The target is the N-terminal amino-acid N(alpha)-acetyltransferase NatA.

Target sequence: MNIRCAVPSDLLNTQHCNFLCLPENYNMKYYFYHGLSWPQLSYVAEDEKRRIVGYVLAKMEEDSEEPHGHITSLAVKRSYRRLGIAQKLMDQTAIAMVETFNAKYVSLHVRVSNRAALSLYEHTLKFEINEIEPKYYADGEDAFAMRRDLVLFAKQKGLIPADPRTFWSQKPTTLESDKQKDAERSQR

Starting minibinder: NERLRSLRMKLKDAQDIAAFAEKDLRDNPKMSPAKRANVRRLLAQLREIIAELKREIAEEEAR

Backbone model:
Amino acid sequence: MNIRCAVPSDLLNTQHCNFLCLPENYNMKYYFYHGLSWPQLSYVAEDEKRRIVGYVLAKMEEDSEEPHGHITSLAVKRSYRRLGIAQKLMDQTAIAMVETFNAKYVSLHVRVSNRAALSLYEHTLKFEINEIEPKYYADGEDAFAMRRDLVLFAKQKGLIPADPRTFWSQKPTTLESDKQKDAERSQR
Amino acid sequence: NERLRSLRMKLKDAQDIAAFAEKDLRDNPKMSPAKRANVRRLLAQLREIIAELKREIAEEEAR
């Protein structure tokens, strides 16, 4: 099992991972654009035959005083689940958020009904529920907005955060579609 | 021809992402300098991929 940064050609060779092959997920190209716009933050898991079996797509949010990341999508193929791949992917992007961008936390949204993903995020990855966003998903379901403390994570891993001056040079602008595309995560 | 179908699907995906990148660069004047540089690099990589896919499609069509 190998974890590496995602590259643009990965979008074209993920036939063994359901995230690009599902008709409902044809907007995943937009998520890959945003993830590859932060090339240090998106990762793929490969098996011994270099087939992609999982991925994490992440970005920096530039709209607040505190730098933080956001997980837009996390997926692992069903036959490869429960092997710690999701944890490895999430830890790798968290390390990159700290070391490249001085991120203080990482956020995500998950359906309130998704007990398996909640267990992964809370118990394994040490995310905490920050708030409930009502009717966040298109079908009207609420989301938990969750955060993982990266200051503590960095101390525990011995990471050296990036110089705070290196990632901000202007006010950020975010396209509206990011909110709509966050709805698909929580496969774990 | 399954290979030709696969190549054409890959080409469309690459072109769609390149179009997103071009639109973002054009329509988002407040994009941070770091993100702008990354998007330009991504777009250059996608254009190389698109050119290669077009060559492979042409070769496959020539039978």

All structures and binding effects here come from computation rather than measurement.

## Round 1: Positions 17, 32 and 33

The predicted affinity of Ile17Leu + Ser32Tyr + Pro33Phe comes out about even with the baseline, our starting design, which stays. Leu17 keeps the target's Leu11 and Tyr33 but loses Lys29. Tyr32 trades a hydrogen bond to target Glu62 for packing against Glu62 and Trp168, while the binder's Lys35 gains a salt bridge to Glu62. Phe33, like the proline, only grazes the target. Gains and losses may cancel.

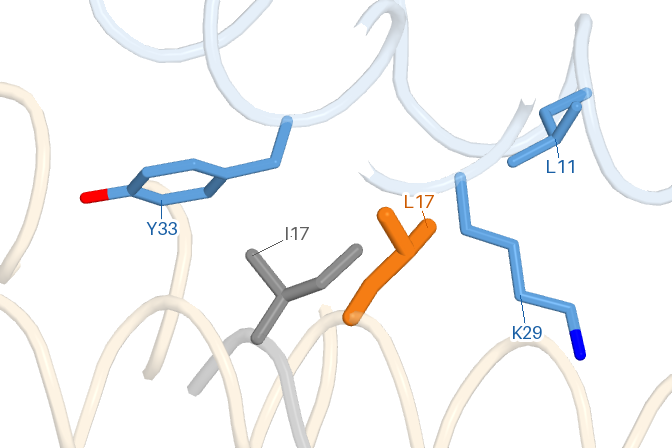
Ile17Leu beside target Leu11, Lys29 and Tyr33, with the old side chain gray, the new one orange and target residues blue. In every panel, a dashed line is a polar contact in that particular model; only those that persist from model to model count as bonds in the text.

## Round 2: Positions 21, 42 and 53

Benchmarked against the baseline, Ala21Met + Leu42Phe + Leu53Phe ranks far lower for predicted binding, with no reliable docked arrangement. In the baseline, Ala21 and Leu42 touch target Tyr33 from different helices, and Leu42 also meets Pro8 and Leu36. Larger side chains may overcrowd this patch, though no single mutation can be blamed.

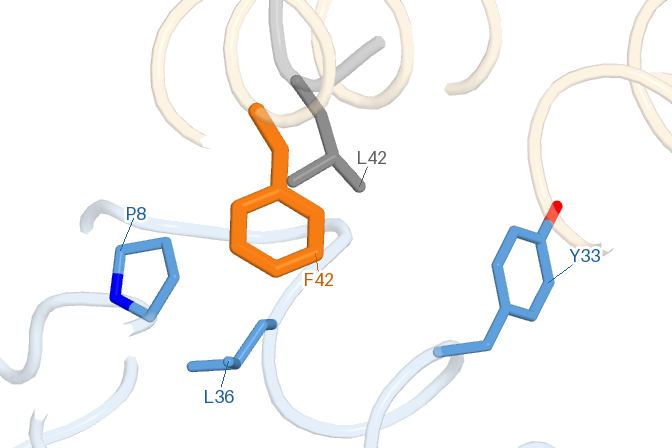
Leu42Phe with target Pro8, Tyr33 and Leu36.

## Round 3: The start of helix 2

With Pro33Asn + Ala34Phe + Ala37Glu, the binder's hold is predicted to tighten. Ala34 has no lasting contact, whereas Phe34 reaches the target's Trp38, Gln40 and Phe101. Asn33 only brushes the target, and Glu37 makes no steady contact. Elsewhere, Ile17 gains target Phe32 and Lys10 loses target Leu12. The new aromatic packing is a plausible explanation, but it isn't tested alone. All three mutations enter the baseline.

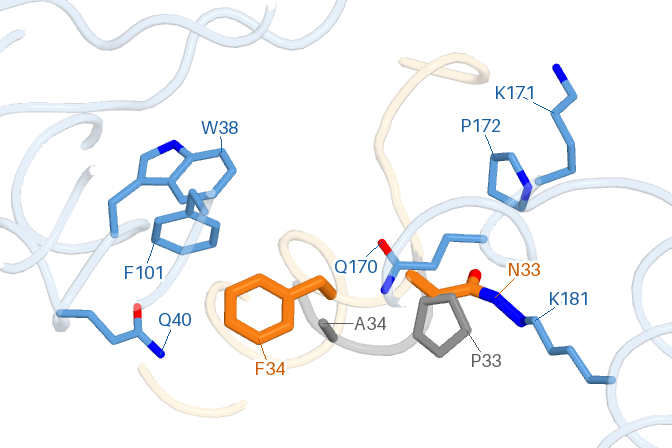
Ala34Phe and Pro33Asn, with target residues including Trp38, Gln40, Phe101 and Gln170.

## Round 4: Positions 9, 28 and 53

Set against the baseline, Met9His + Asn28Asp + Leu53Asp comes out ahead in predicted affinity. Met9's faint touch on target His16 disappears, and none of the new side chains holds a steady contact. The binder's Lys10 does regain target Leu12, but the contacts don't really explain the improvement. All three mutations carry forward.

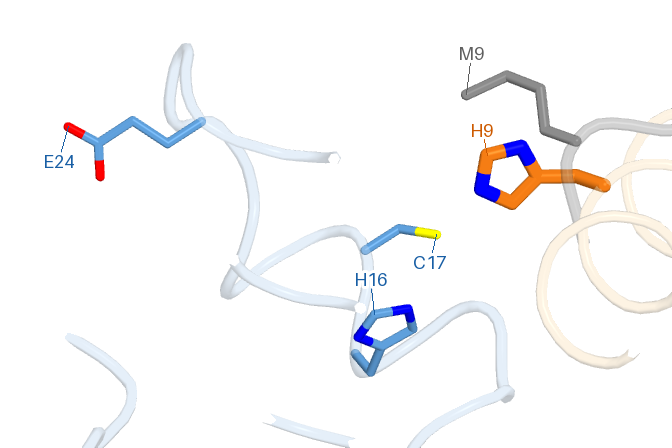
Met9His with target His16, Cys17 and Glu24.

## Round 5: Positions 20, 24 and 37

Phe20Thr + Asp24Leu + Glu37Gln ranks far below the baseline for predicted binding, and its placement becomes uncertain. Phe20 normally lies against the target's Lys29, Tyr30 and Tyr33, while Asp24 hydrogen-bonds to Tyr33. Threonine cannot cover as much surface as a ring, and leucine cannot make that bond, so either loss could be responsible.

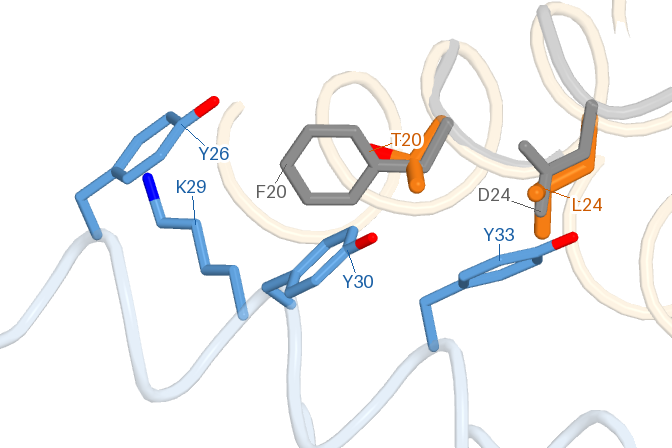
Phe20Thr and Asp24Leu laid onto the earlier pose, near target Lys29, Tyr30 and Tyr33.

## Round 6: Positions 20, 41 and 42

Given Phe20Tyr + Arg41Ile + Leu42Ala, the modelled grip loosens sharply. Tyr20 keeps the target's Tyr30 and Tyr33 but loses Lys29. Ala42 still touches target Leu36 but no longer reaches Tyr33, and position 41 stays out of steady contact. Several helix 2 residues pick up target Ser37, apparently too little to offset the thinner hydrophobic packing.

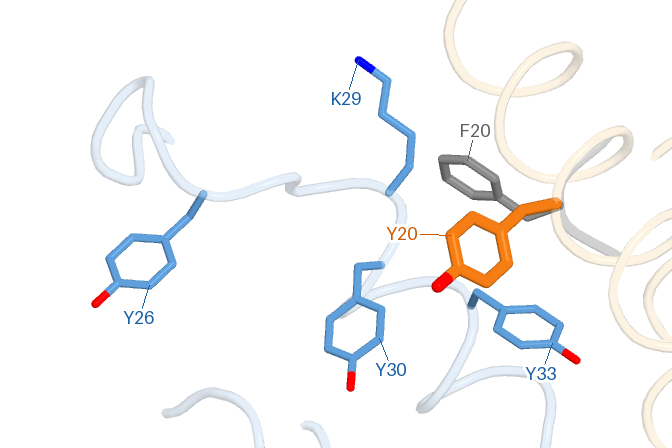
Phe20Tyr among target Tyr26, Lys29, Tyr30 and Tyr33.

## Round 7: Positions 6, 10 and 45

The computed affinity of Ser6Thr + Lys10Met + Gln45Ala falls behind the baseline. Thr6 skims target Thr14 just as serine does, and Met10 preserves the contact with target Leu12. The visible difference is at position 45, where glutamine rests on target Pro8 and alanine hardly reaches it. That lost packing may account for the decline.

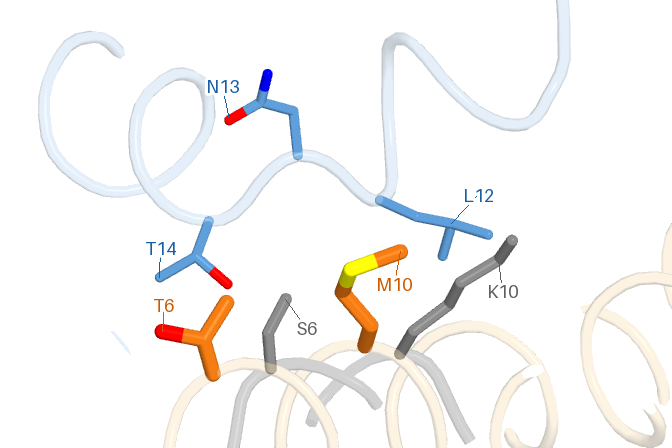
Lys10Met and Ser6Thr near target Leu12, Asn13 and Thr14.

## Round 8: Position 20

Compared with the baseline, Phe20Asp ranks far lower for predicted binding and has no dependable pose. Aspartate might seem a natural partner for target Lys29, but it removes the ring that also covers Tyr30 and Tyr33. This single mutation suggests that the site needs a broad nonpolar surface, consistent with the threonine and tyrosine variants, which also cover less of the patch or reach fewer of its residues.

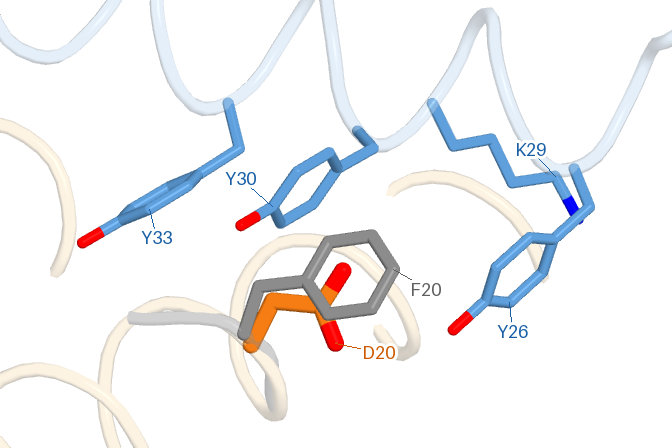
Phe20Asp laid onto the earlier pose, near target Lys29, Tyr30 and Tyr33.

## Round 9: Position 38

With Asn38Thr, the predicted hold weakens drastically, and the binder no longer docks convincingly. Asn38 hydrogen-bonds to the backbone of target Ser37 and sits against Pro39. Threonine is polar too, but it is shorter and branches close to the backbone, so it probably cannot reproduce the amide's reach and geometry.

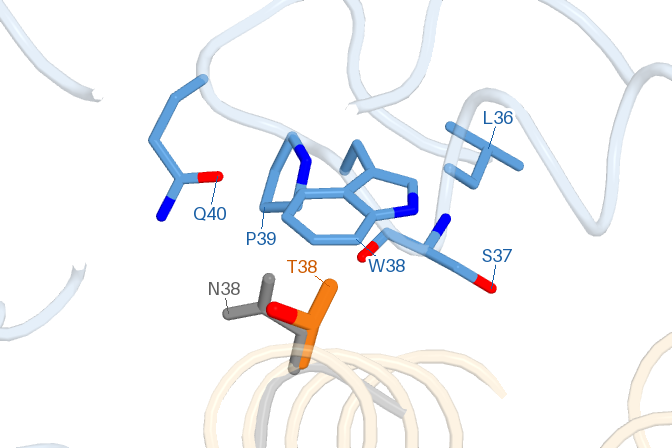
Asn38Thr laid onto the earlier pose, beside target Ser37, Trp38 and Pro39.

## Round 10: Position 46

Leu46Tyr comes out behind the baseline in predicted affinity. Leucine only grazes the target's Pro8 and Leu12, whereas tyrosine presses against Pro8 and Leu36 and hydrogen-bonds to the Pro8 backbone. However, the whole binder shifts: Ile17 swaps target Phe32 for Leu11, and Phe34 loses target Gln40. The bulky ring seems to gain local contacts at the expense of the overall fit.

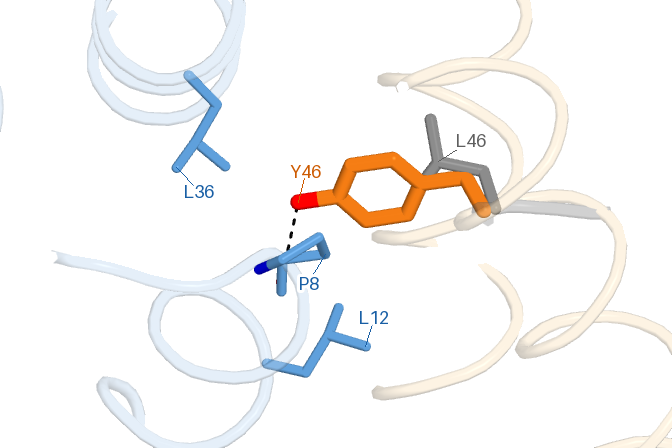
Leu46Tyr with target Pro8, Leu12 and Leu36, the old binder laid onto the new pose.

## Round 11: Positions 14, 35 and 39

Against the baseline, Ala14Ser + Lys35Val + Val39Ala ranks far lower for predicted binding, leaving the pose in doubt. The original residues touch the target's Leu12, Trp38 and Tyr33, respectively. Serine adds polarity beside a leucine, and the other two mutations shorten side chains that meet aromatic rings. Any of these could contribute.

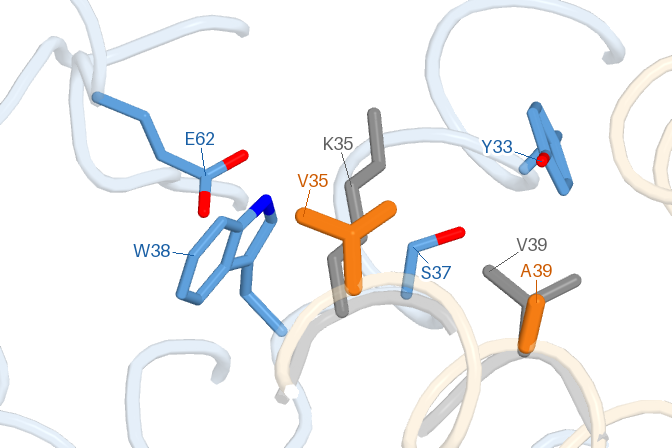
Lys35Val and Val39Ala laid onto the earlier pose, near target Tyr33, Ser37 and Trp38.

## Round 12: Positions 13, 35 and 37

With Asp13Pro + Lys35Arg + Glu37Thr in place, the hold is expected to loosen. Arg35 keeps target Trp38 and adds hydrogen bonds to His34 and Ser37. Pro13 gives up the salt bridge to target Lys29 and touches Cys21 instead, while Thr37 makes no lasting contact. Proline may disturb helix 1, although its effect isn't isolated.

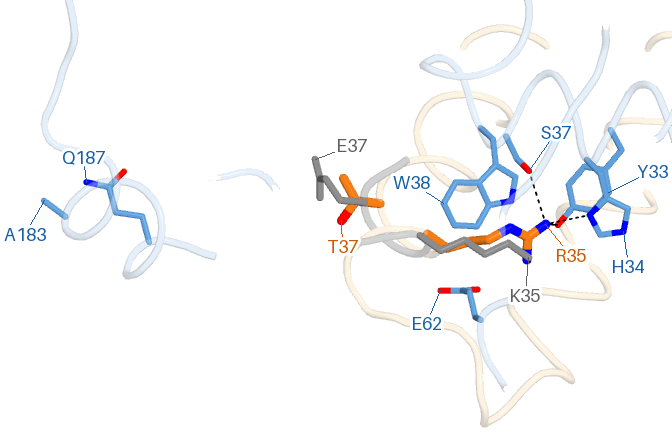
Lys35Arg and Glu37Thr, with target residues including His34, Ser37 and Trp38.

## Round 13: Position 35

The predicted affinity of Lys35Leu comes out ahead of the baseline. Lysine leans on target Trp38; leucine keeps that contact and adds Ser37, although the binder's Phe34 loses target Gln40. Leucine probably suits the tryptophan because it is uncharged, reaches farther than valine and favors a helix. The mutation joins the baseline.

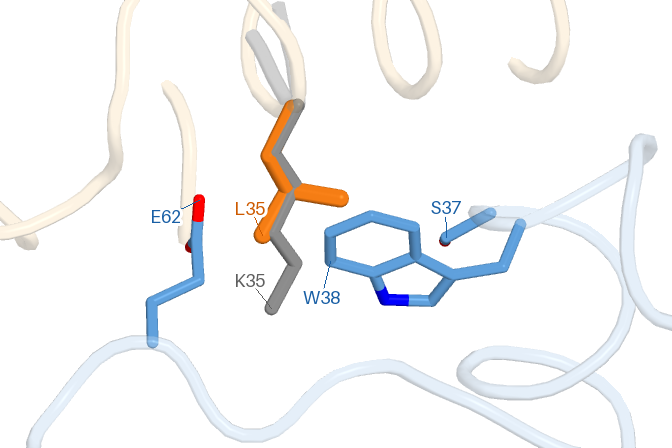
Lys35Leu with target Ser37, Trp38 and Glu62, the old binder laid onto the new pose.

## Round 14: Position 13

Asp13Ser ranks about level with the baseline for predicted binding and isn't kept. The salt bridge and packing with target Lys29 give way to glancing contacts with Leu12, Glu24 and Lys29. That bridge appears dispensable, perhaps because the binder's Asp16 also pairs with Lys29 in the baseline. In hindsight, losing it is unlikely to explain round 12 alone.

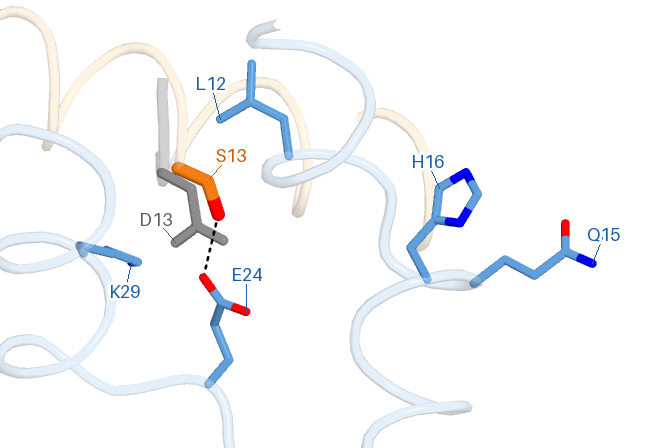
Asp13Ser near target Leu12, Glu24 and Lys29.

## Round 15: Position 37

With Glu37Pro, the modelled hold slackens. Neither side chain contacts the target steadily, so the cause may lie within the binder. Proline lacks the backbone NH that a helix uses for hydrogen bonding, and it could distort the stretch carrying Phe34, Leu35 and Asn38.

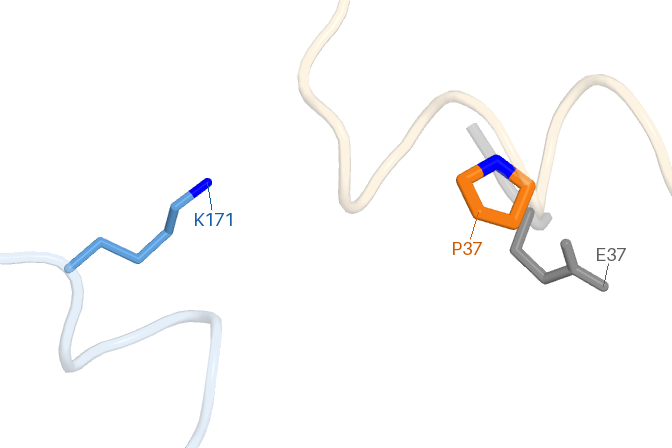
Glu37Pro with target Lys171.

## The resulting design

The best design comes from round 13 and carries Met9His + Asn28Asp + Pro33Asn + Ala34Phe + Lys35Leu + Ala37Glu + Leu53Asp. Its predicted binding is far better than the starting design's, and its interface is modelled with confidence.

Final sequence: NERLRSLRHKLKDAQDIAAFAEKDLRDDPKMSNFLRENVRRLLAQLREIIAEDKREIAEEEAR

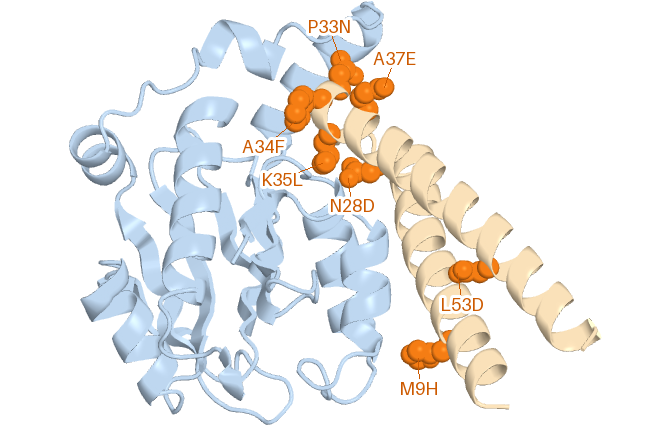
The final complex, with the target pale blue, the binder pale orange and side chains that differ from the start as orange spheres.

## What this target wants

The predictions favor close nonpolar packing around target Tyr33, supplied by the binder's Ile17, Phe20, Ala21, Val39 and Leu42, with Asp24 adding a hydrogen bond. The evidence is clearest for Phe20, since the others change only in combination.

Around target Trp38, the models favor leucine at binder position 35 and, less certainly, phenylalanine at 34, which also reaches target Phe101 and Phe167. Position 38 appears to need asparagine's amide to bond with the target's Ser37 backbone. The binder's Asp13 and Asp16 complement target Lys29, though Asp13 can become serine at little predicted cost.

The predictions discourage putting a small charged residue at binder position 20, wedging tyrosine in at 46, trimming side chains that meet the target's aromatic rings, and placing proline within a helix.